Biochemist: What stands out at this site is a histidine, the only one in a patch that is otherwise mostly greasy, with some polar and acidic residues. The target is annotated as ketopantoate hydroxymethyltransferase from Paenibacillus, and the sequence may be one domain of it. The binder is an 86-residue minibinder.

Target sequence: MITSAFKNELAEYTAGRITKVSLNSGAYVITAFTVKQVDNGTVTLNYLIPLGAVATVNRVEVKSSTVTISDHPVSIPIATDTLIVQVISVEE

Starting binder sequence: MARLRVWKWVFVIEGFRRDPEARRAFIRIVAELAREAARDPDERRRFRQRLRRRLRSSRGLGAALARGRVRIVEEDDDLDVAREAQ

Computed backbone of the complex, before any changes:
């Protein structure tokens, strides 16, 4: 069983690797996060998608400089400024 | 092997475009509750209830929620994959 301490070290590493969020395969890229923090083996990312960035978010990629860390299809219409709160946890 | 599980909440913040103080307060409250929800599955289940309660105690934020200016949309796709039996 992976200890809580080591899960937190993996989360710290993961958070340190995250440099951007790419929406719709690069149509809009977020490099400034309102929150990027680690607590209890979990990375929390908060970021704002301004009105006009994309009409609908259909793909969210969390990326480092070299790899894609998370890649998800979504369907999020952007009719006004929108806050995304995204949580990434280390699990067994 | 360890694996990464991802879940997210999506918030429509229409009513705060011209009120940066309220926007900051909302983001702070969401961040606090999201951290608790990430730590504890029971708190995750109560997230929307707790958020609404916190927003109601704030005059500006409670009014925005009541009029639909703040909408909470939850995406749960990765949690279902991580749990298998959903």
């Amino acid at each position: 069983m992976i200890t809580s301490a080591f899960k937190n070290e993996l989360a710290e590493y993961t958070a340190g690797r995250i440099t951007k969020v790419s929406l719709n395969s690069g149509a809009y890229v977020i490099t400034a996060f309102t929150v990027k923090q680690v607590d209890n083996g979990t990375v929390t990312l908060n970021y704002l998608i301004p009105l006009g960035a994309v009409a609908t978010v259909n793909r969210v990629e969390v990326k480092s400089s070299t790899v894609t860390i998370s890649d998800h299809p979504v369907s999020i219409p952007i009719a006004t400024d929108t806050l995304i709160v995204q949580v990434i946890s280390v699990e067994e | 092997m360890a694996r990464l599980r991802v879940w997210k909440w999506v918030f429509v913040i229409e009513g705060f475009r011209r009120d940066p103080e309220a926007r900051r307060a909302f983001i702070r409250i969401v961040a606090e509750l999201a951290r608790e929800a990430a730590r504890d599955p029971d708190e995750r289940r109560r997230f929307r209830q707790r958020l609404r309660r916190r927003l109601r105690s704030s005059r500006g934020l409670g009014a925005a929620l009541a009029r639909g200016r703040v909408r909470i949309v939850e995406e749960d796709d990765d949690l279902d994959v991580a749990r298998e039996a959903q």

What are we looking at?

Structural biologist: The histidine is the target's His72. Beside it runs an exposed target strand, residues 82 to 91. In the model, the binder's first strand pairs with it backbone to backbone, while its first helix covers residues such as Thr34, Leu83 and Val85. Nothing has been tested at the bench: the structures are computed, and each effect is called from a structure prediction model's score for the interface.

Biochemist: The first candidate has two changes, arginine 5 to histidine and lysine 8 to tyrosine, both on strand 1. Arg5 pairs with the backbone of the target's Ser89 and forms a salt bridge with Glu91; Lys8 lies against Gln86. Is this variant a stronger binder than the baseline?

Structural biologist: No, the prediction is equivalent, so the baseline stays. His5 keeps the backbone pairing and rests on Glu91 without the salt bridge, while Tyr8 reaches Val74 as well as Gln86. Perhaps the tyrosine's extra contact offsets the lost charge pair, but the changes came together.

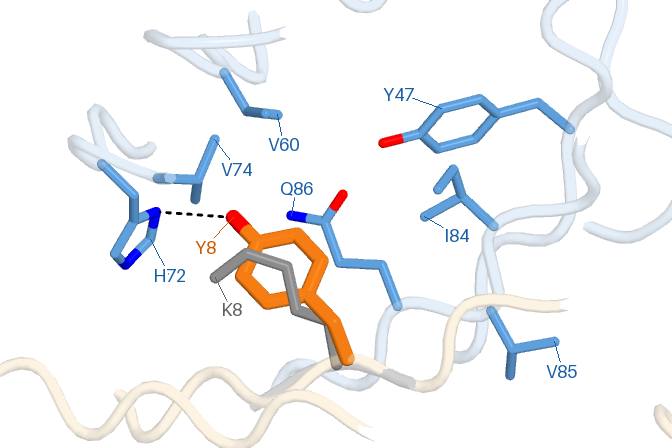
Close-up of lysine 8 to tyrosine, old side chain gray and new one orange, with the target's His72, Val74 and Gln86 among the residues in blue. These views use one predicted model apiece and draw its polar contacts as dashes; a bond that most other predictions lack is treated as absent in the text.

Biochemist: Now lysine 8 to threonine, with arginine 23 to histidine on helix 1. Lys8 lies against Gln86, and Arg23 has a salt bridge with the target's Asp81. Rank it against the baseline: which binds the target more strongly?

Structural biologist: The variant appears stronger by prediction, and both changes enter the baseline. Thr8 hydrogen-bonds to His72 and Gln86, whereas His23 has no steady contact. The small polar side chain probably suits those polar neighbors, though the pair can't be split.

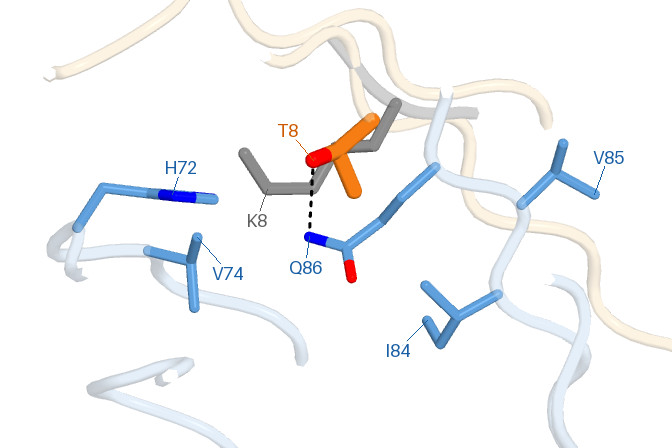
Close-up of lysine 8 to threonine, with the target's His72, Val74 and Gln86 among the residues drawn.

Biochemist: Arginine 35 to isoleucine, on helix 1. The arginine packs against the target's Asp39 and forms a salt bridge with it. Which direction does the predicted affinity move?

Structural biologist: Nowhere; it stays put, and so does the baseline. Ile35 makes only light contact with Asp39, Thr42, Thr44 and Val87. The inference is that this salt bridge adds little, or that the new greasy contacts make up for it.

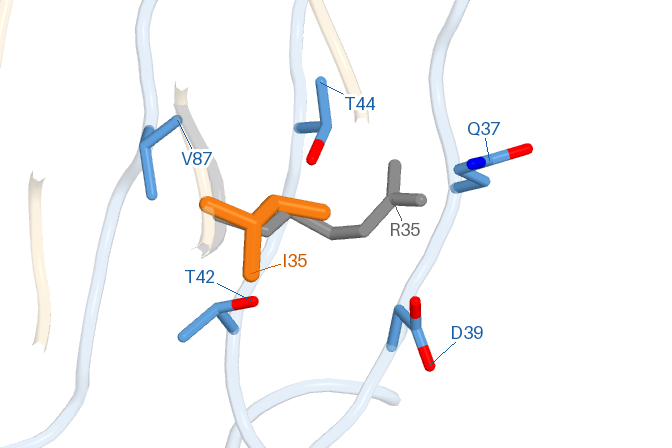
Close-up of arginine 35 to isoleucine, with the target's Asp39, Thr42, Thr44 and Val87 among the residues drawn.

Biochemist: Isoleucine 27 to leucine, on helix 1, with glutamate 75 to aspartate in a loop. Ile27 grazes Thr34, Val35, Asn46 and Leu83 of the target; Glu75 has no steady contact. Is the pair expected to be affinity-enhancing or affinity-reducing?

Structural biologist: Expected to be reducing, so the baseline is unchanged. The model gives no trustworthy placement for this variant, so the contacts can't say why.

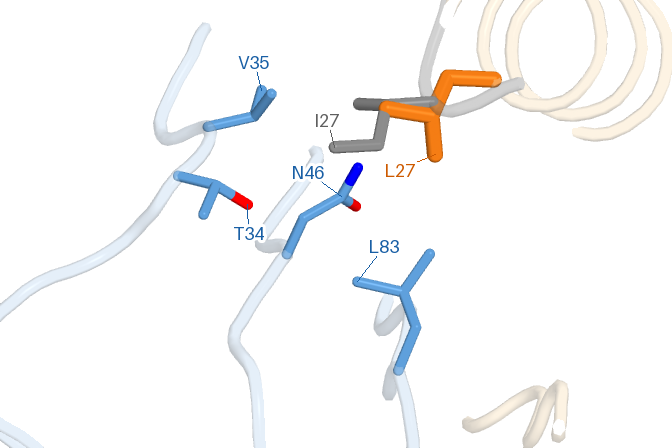
Close-up of isoleucine 27 to leucine, with the target's Thr34, Val35, Asn46 and Leu83.

Biochemist: Same position, alone: isoleucine 27 to glutamate, a charge where a greasy side chain made those same light contacts. Before I put it on the order sheet, tell me: does it hurt binding to the target?

Structural biologist: No, the prediction is that it helps, and Glu27 joins the baseline. It hydrogen-bonds to Thr34 and packs on Thr34 and Leu83. The likely gain is a polar partner for the threonine. Nearby, binder Ile13 picks up a backbone hydrogen bond to Thr80 and loses its contact with Leu83.

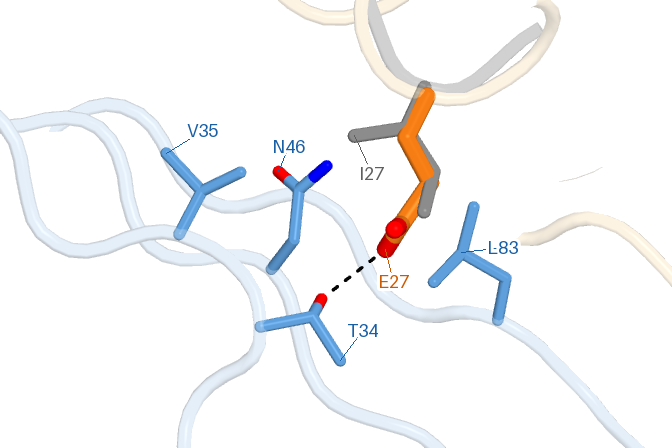
Close-up of isoleucine 27 to glutamate, with the target's Thr34, Val35, Asn46 and Leu83.

Biochemist: Valine 30 to isoleucine on helix 1, plus leucine 79 to methionine on helix 4. Val30 packs on the target's Val85, Leu79 on Ile76. What would you expect this to do to the strength of binding, if anything?

Structural biologist: Probably weaken it, so the baseline holds. Ile30 still packs on Val85, but Met79 has no steady contact. Binder Ile13 also shifts, regaining Leu83 but losing Leu48, its packing on Asp81 and the backbone bond to Thr80. Losing the leucine's greasy contact may matter, but neither change was tried alone.

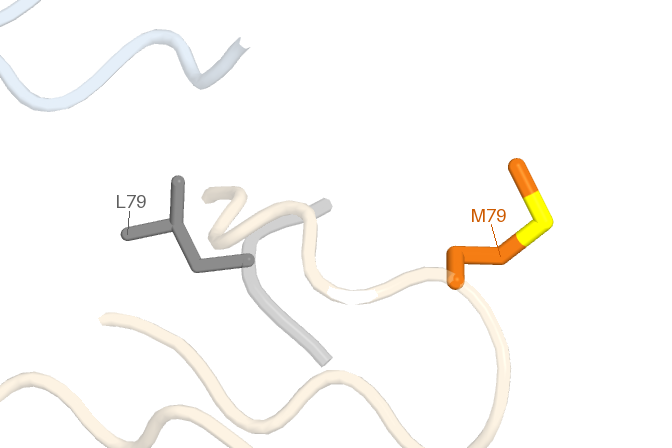
Close-up of leucine 79 to methionine, the old binder laid onto the new pose, with no target residue close enough to be drawn.

Biochemist: Leucine 4 to glutamine on strand 1, and glutamate 75 to valine in the loop. Leu4 packs on the target's Val90; Glu75 touches nothing steadily. Is that a stronger binder than the baseline?

Structural biologist: No, weaker, and by a large predicted margin. The baseline stays. There is no reliable pose to read, but a polar amide is probably a poor match for the greasy spot where Leu4 sat.

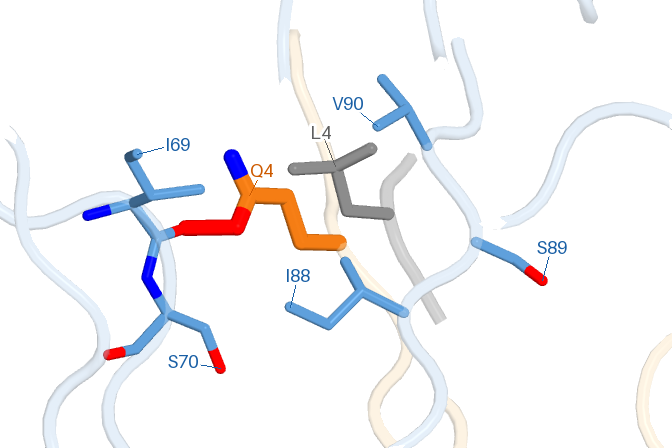
Close-up of leucine 4 to glutamine, with the target's Ile88, Ser89 and Val90 among the residues drawn.

Biochemist: Arginine 5 to glutamine and isoleucine 13 to asparagine, both on strand 1. Arg5 has its backbone pairing with Ser89 and the salt bridge to Glu91. Ile13 packs on Leu48 and Asp81 and makes backbone bonds to Thr80 and Asp81. Which ranks higher, this or the baseline?

Structural biologist: The baseline is predicted to bind more strongly, and it stays. Gln5 keeps everything but the salt bridge. Asn13 keeps only the backbone pairing with Asp81. Two binder neighbors also slip, Val6 off His72 and Trp7 off Val87. The lost greasy packing at 13 is a fair suspect, but not an isolated one.

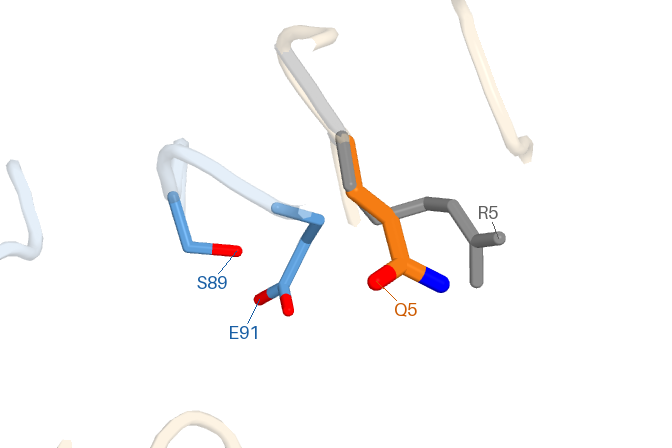
Close-up of arginine 5 to glutamine, with the target's Ser89 and Glu91.

Biochemist: Arginine 3 to glutamate and threonine 8 to glutamate, again on strand 1. Arg3 pairs with the backbone of the target's Glu91; Thr8 hydrogen-bonds to Gln86 and packs on it. Which direction does the predicted affinity move?

Structural biologist: Downward, steeply, and the baseline is kept. No dependable pose comes out. A likely contributor is repulsion, since Glu3 would put a negative charge near Glu91.

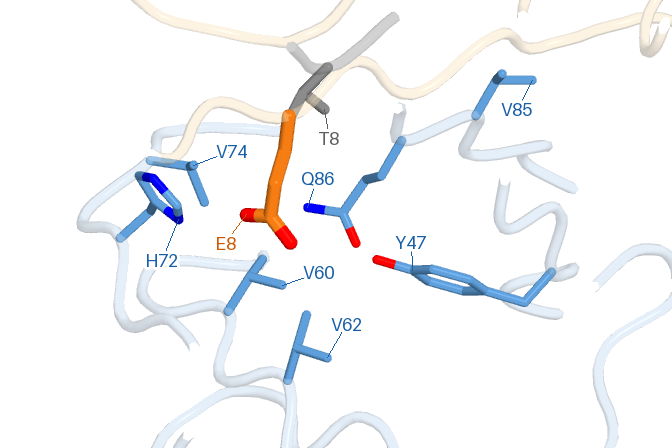
Close-up of threonine 8 to glutamate, the variant laid onto the earlier design's pose, with the target's His72, Val74 and Gln86 among the residues drawn.

Biochemist: Threonine 8 to histidine with tryptophan 9 to methionine. Thr8 has its Gln86 contacts; Trp9 pairs with the backbone of Val85 and packs on Val87. Enhancing or reducing?

Structural biologist: Expected to be strongly reducing, so no update. Again the pose can't be trusted. Methionine lacks tryptophan's broad aromatic surface, which may be part of it, but the two changes can't be told apart.

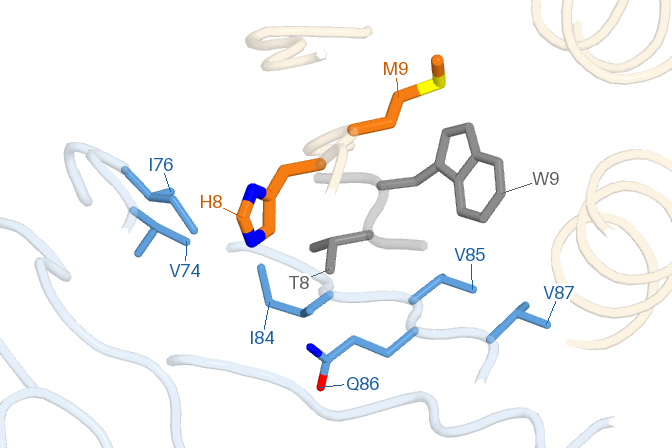
Close-up of threonine 8 to histidine and tryptophan 9 to methionine, the variant laid onto the earlier design's pose, with the target's Val85, Gln86 and Val87 among the residues drawn.

Biochemist: Isoleucine 13 to valine, plus aspartate 77 to glycine in a loop. Ile13 has the Leu48, Thr80 and Asp81 contacts you described; Asp77 has none that are steady. Does this one hurt binding?

Structural biologist: No, it is predicted to help, and both changes are carried forward. Val13 keeps the backbone pairing with Asp81 and packs on Asp81, Thr82 and Leu83. Gly77 still touches nothing steadily, and Val30 drops its contact with Val85. The slimmer side chain may simply fit better here.

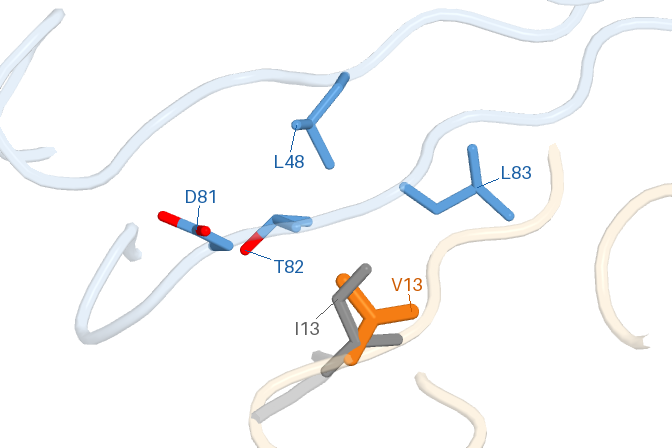
Close-up of isoleucine 13 to valine, with the target's Leu48, Asp81, Thr82 and Leu83.

Biochemist: Back to helix 1, with a single change: glutamate 27 to lysine. The glutamate hydrogen-bonds to the target's Thr34 and Asn46 and packs on Thr34 and Leu83. What would you expect?

Structural biologist: Probably a much weaker binder, so Glu27 stays in the baseline. Lys27 only packs on Thr34, though Val30 regains Val85. Since this change stands alone, the predicted loss belongs to it, and the missing hydrogen bonds are the likely reason.

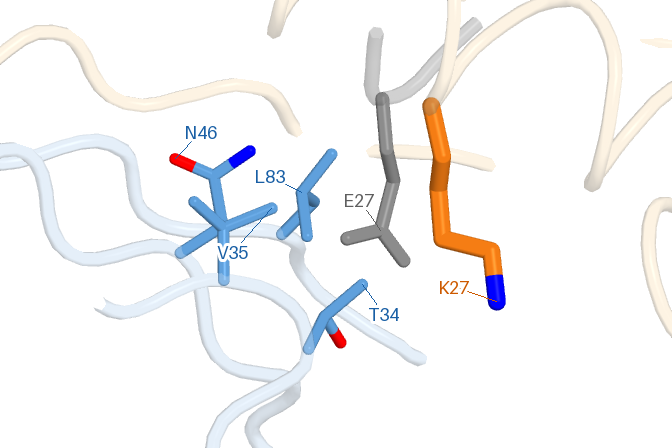
Close-up of glutamate 27 to lysine, with the target's Thr34, Val35, Asn46 and Leu83.

Biochemist: Four at once on strand 1: leucine 4 to histidine, arginine 5 to tyrosine, threonine 8 to tyrosine and tryptophan 9 to arginine. Leu4 packs on Ile88 and Val90, Arg5 salt-bridges Glu91, Thr8 bonds to Gln86 and Trp9 packs on Val87. Stronger than the baseline?

Structural biologist: No, far weaker by prediction; the baseline stands. The whole pose shifts. His4 has no steady contact, Tyr5 loses the salt bridge, and Arg9 keeps its backbone pairing but not Val87. Tyr8 does pack on His72, Val74 and Gln86. Lost greasy contact at 4 and 9 is the likeliest theme, with no way to apportion it.

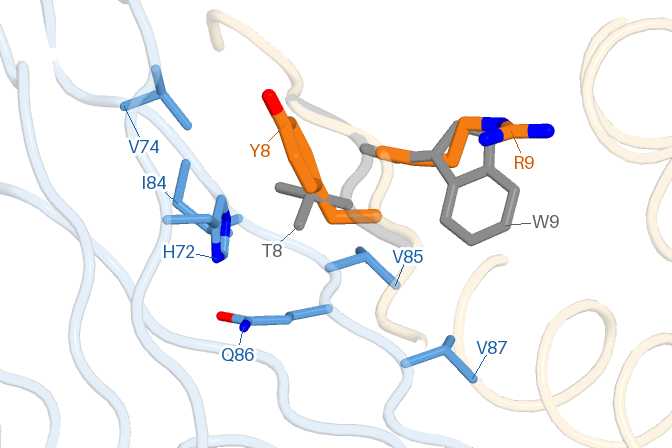
Close-up of threonine 8 to tyrosine and tryptophan 9 to arginine, with the target's His72, Val74, Gln86 and Val87 among the residues drawn.

Biochemist: Something gentler in character: tryptophan 9 to phenylalanine and phenylalanine 11 to leucine. Trp9 packs on Val87, and Phe11 on Leu83 and Val85; both pair through their backbones. Which binds more strongly, this or the baseline?

Structural biologist: The baseline, by a wide predicted margin. Both backbone pairings survive, but Phe9 loses Val87 and Leu11 loses Val85. Val13 also lets go of its packing partners, while Val30 gains Val85. Smaller side chains probably leave the strand less well covered.

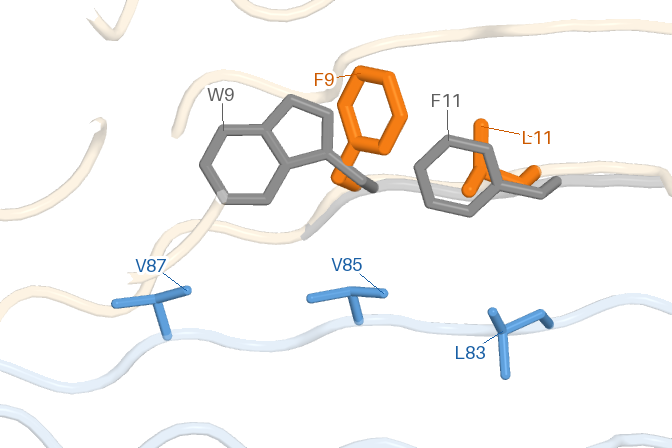
Close-up of tryptophan 9 to phenylalanine and phenylalanine 11 to leucine, with the target's Leu83, Val85 and Val87.

Biochemist: Alanine 2 to leucine near the binder's start, and valine 12 to serine on strand 1. Ala2 brushes the target's Ile2, Glu91 and Glu92; Val12 packs on Thr80. Which direction does the predicted affinity move?

Structural biologist: Upward, and both join the baseline. Leu2 packs on the target's Ile2 and Glu92, and Ser12 hydrogen-bonds to Thr80. Arg3 now packs on Glu91 and His23 on Leu48, while Val6 loses Gln86. A larger greasy side chain near Ile2 is a sensible reason, but the serine may share the credit.

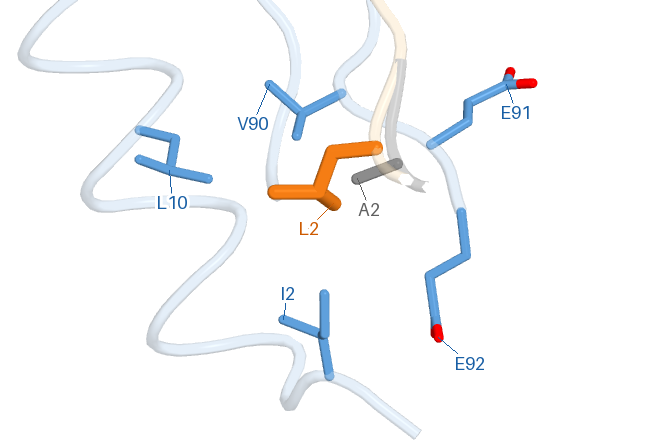
Close-up of alanine 2 to leucine, with the target's Ile2, Glu91 and Glu92 among the residues drawn.

Biochemist: Another four: leucine 2 to histidine, valine 10 to isoleucine, glutamate 27 to lysine and alanine 34 to leucine. Leu2 packs on Ile2 and Glu92, Val10 on Ile76 and Ile84. Glu27 bonds to Thr34 and Asn46, and Ala34 grazes Val85 and Val87. Enhancing or reducing?

Structural biologist: Expected to be severely reducing, so nothing is carried over. There is no reliable pose to inspect. Lysine 27 was predicted to be very costly by itself, so it probably contributes; the other three remain unresolved.

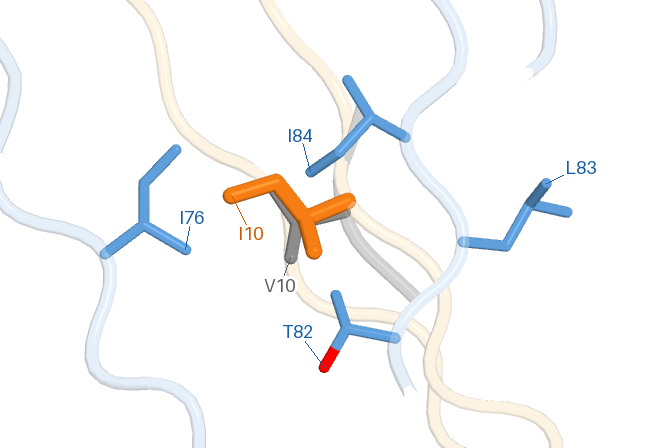
Close-up of valine 10 to isoleucine, the variant laid onto the earlier design's pose, with the target's Ile76 and Ile84 among the residues drawn.

Biochemist: Valine 6 to threonine, arginine 17 to serine, glutamate 27 to alanine and arginine 35 to alanine. Val6 packs on His72 and Ile88, Arg17 touches nothing steadily, Glu27 has its Thr34 and Asn46 bonds, and Arg35 packs on Thr44. Does this hurt binding?

Structural biologist: No, it is predicted to help, and all four are kept. Ser17 hydrogen-bonds to Asp81 through backbone and side chain, and the backbones of Gly15 and Phe16 bond to Asp81 too. Ala27 keeps a backbone bond to Asn46, while His23 now bonds to Thr34. Thr6 keeps His72, and Ala35 makes only light contact. On the debit side, Thr8 loses Gln86 and Ser12 loses its bond to Thr80. The new hydrogen bonds around acidic Asp81 are a plausible source of the gain, but no single change can claim it.

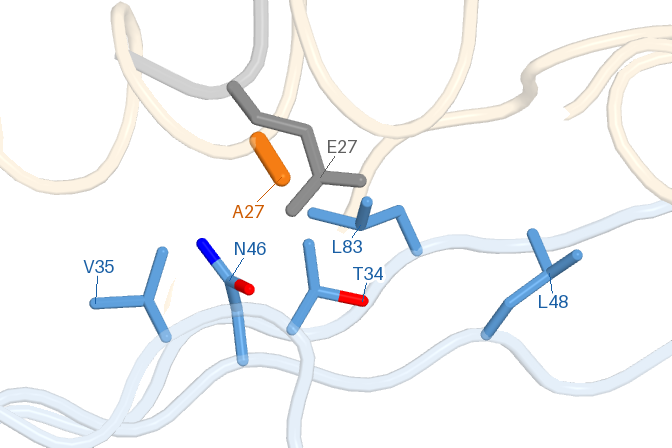
Close-up of glutamate 27 to alanine, with the target's Thr34, Asn46 and Leu83 among the residues drawn.

Biochemist: So where does the baseline end up?

Structural biologist: With this candidate, the best of the series, and predicted to be far better than the start.

Final binder sequence: MLRLRTWTWVFSVEGFSRDPEAHRAFARIVAELAAEAARDPDERRRFRQRLRRRLRSSRGLGAALARGRVRIVEEDGDLDVAREAQ

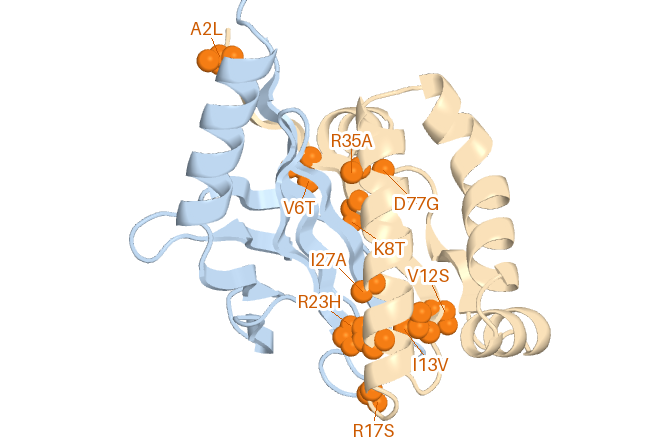
The whole final complex, target pale blue and binder pale orange, with the side chains that differ from the start as orange spheres.

Biochemist: What does this target want from a binder, then?

Structural biologist: The predictions favor a strand pairing along the target's residues 81 to 91, with the right side chains on it. Leucine at 4 sits on Ile88 and Val90, and both polar replacements came in groups that fared far worse. Tryptophan at 9 and phenylalanine at 11 call for large aromatics: every swap tried there fell in a far weaker candidate, though never alone. At 13, valine looks best and asparagine doubtful.

Biochemist: And the charged and polar positions?

Structural biologist: Arginines at 3 and 5 suit Glu91, and a glutamate at 3 looks risky. The salt bridge from 5 may be dispensable, since histidine there came in an equivalent pair. Near Asp81, serine at 17 and the backbone around it offer hydrogen bonds. At 27, avoid lysine, the clearest single warning here; glutamate beat isoleucine on its own, and alanine works in the final setting. Position 35 seems undemanding. Around His72, threonine at 6 and leucine at 79 both make contact, while threonine at 8 arrived in a favorable pair but ends without steady contact, so hold that one loosely.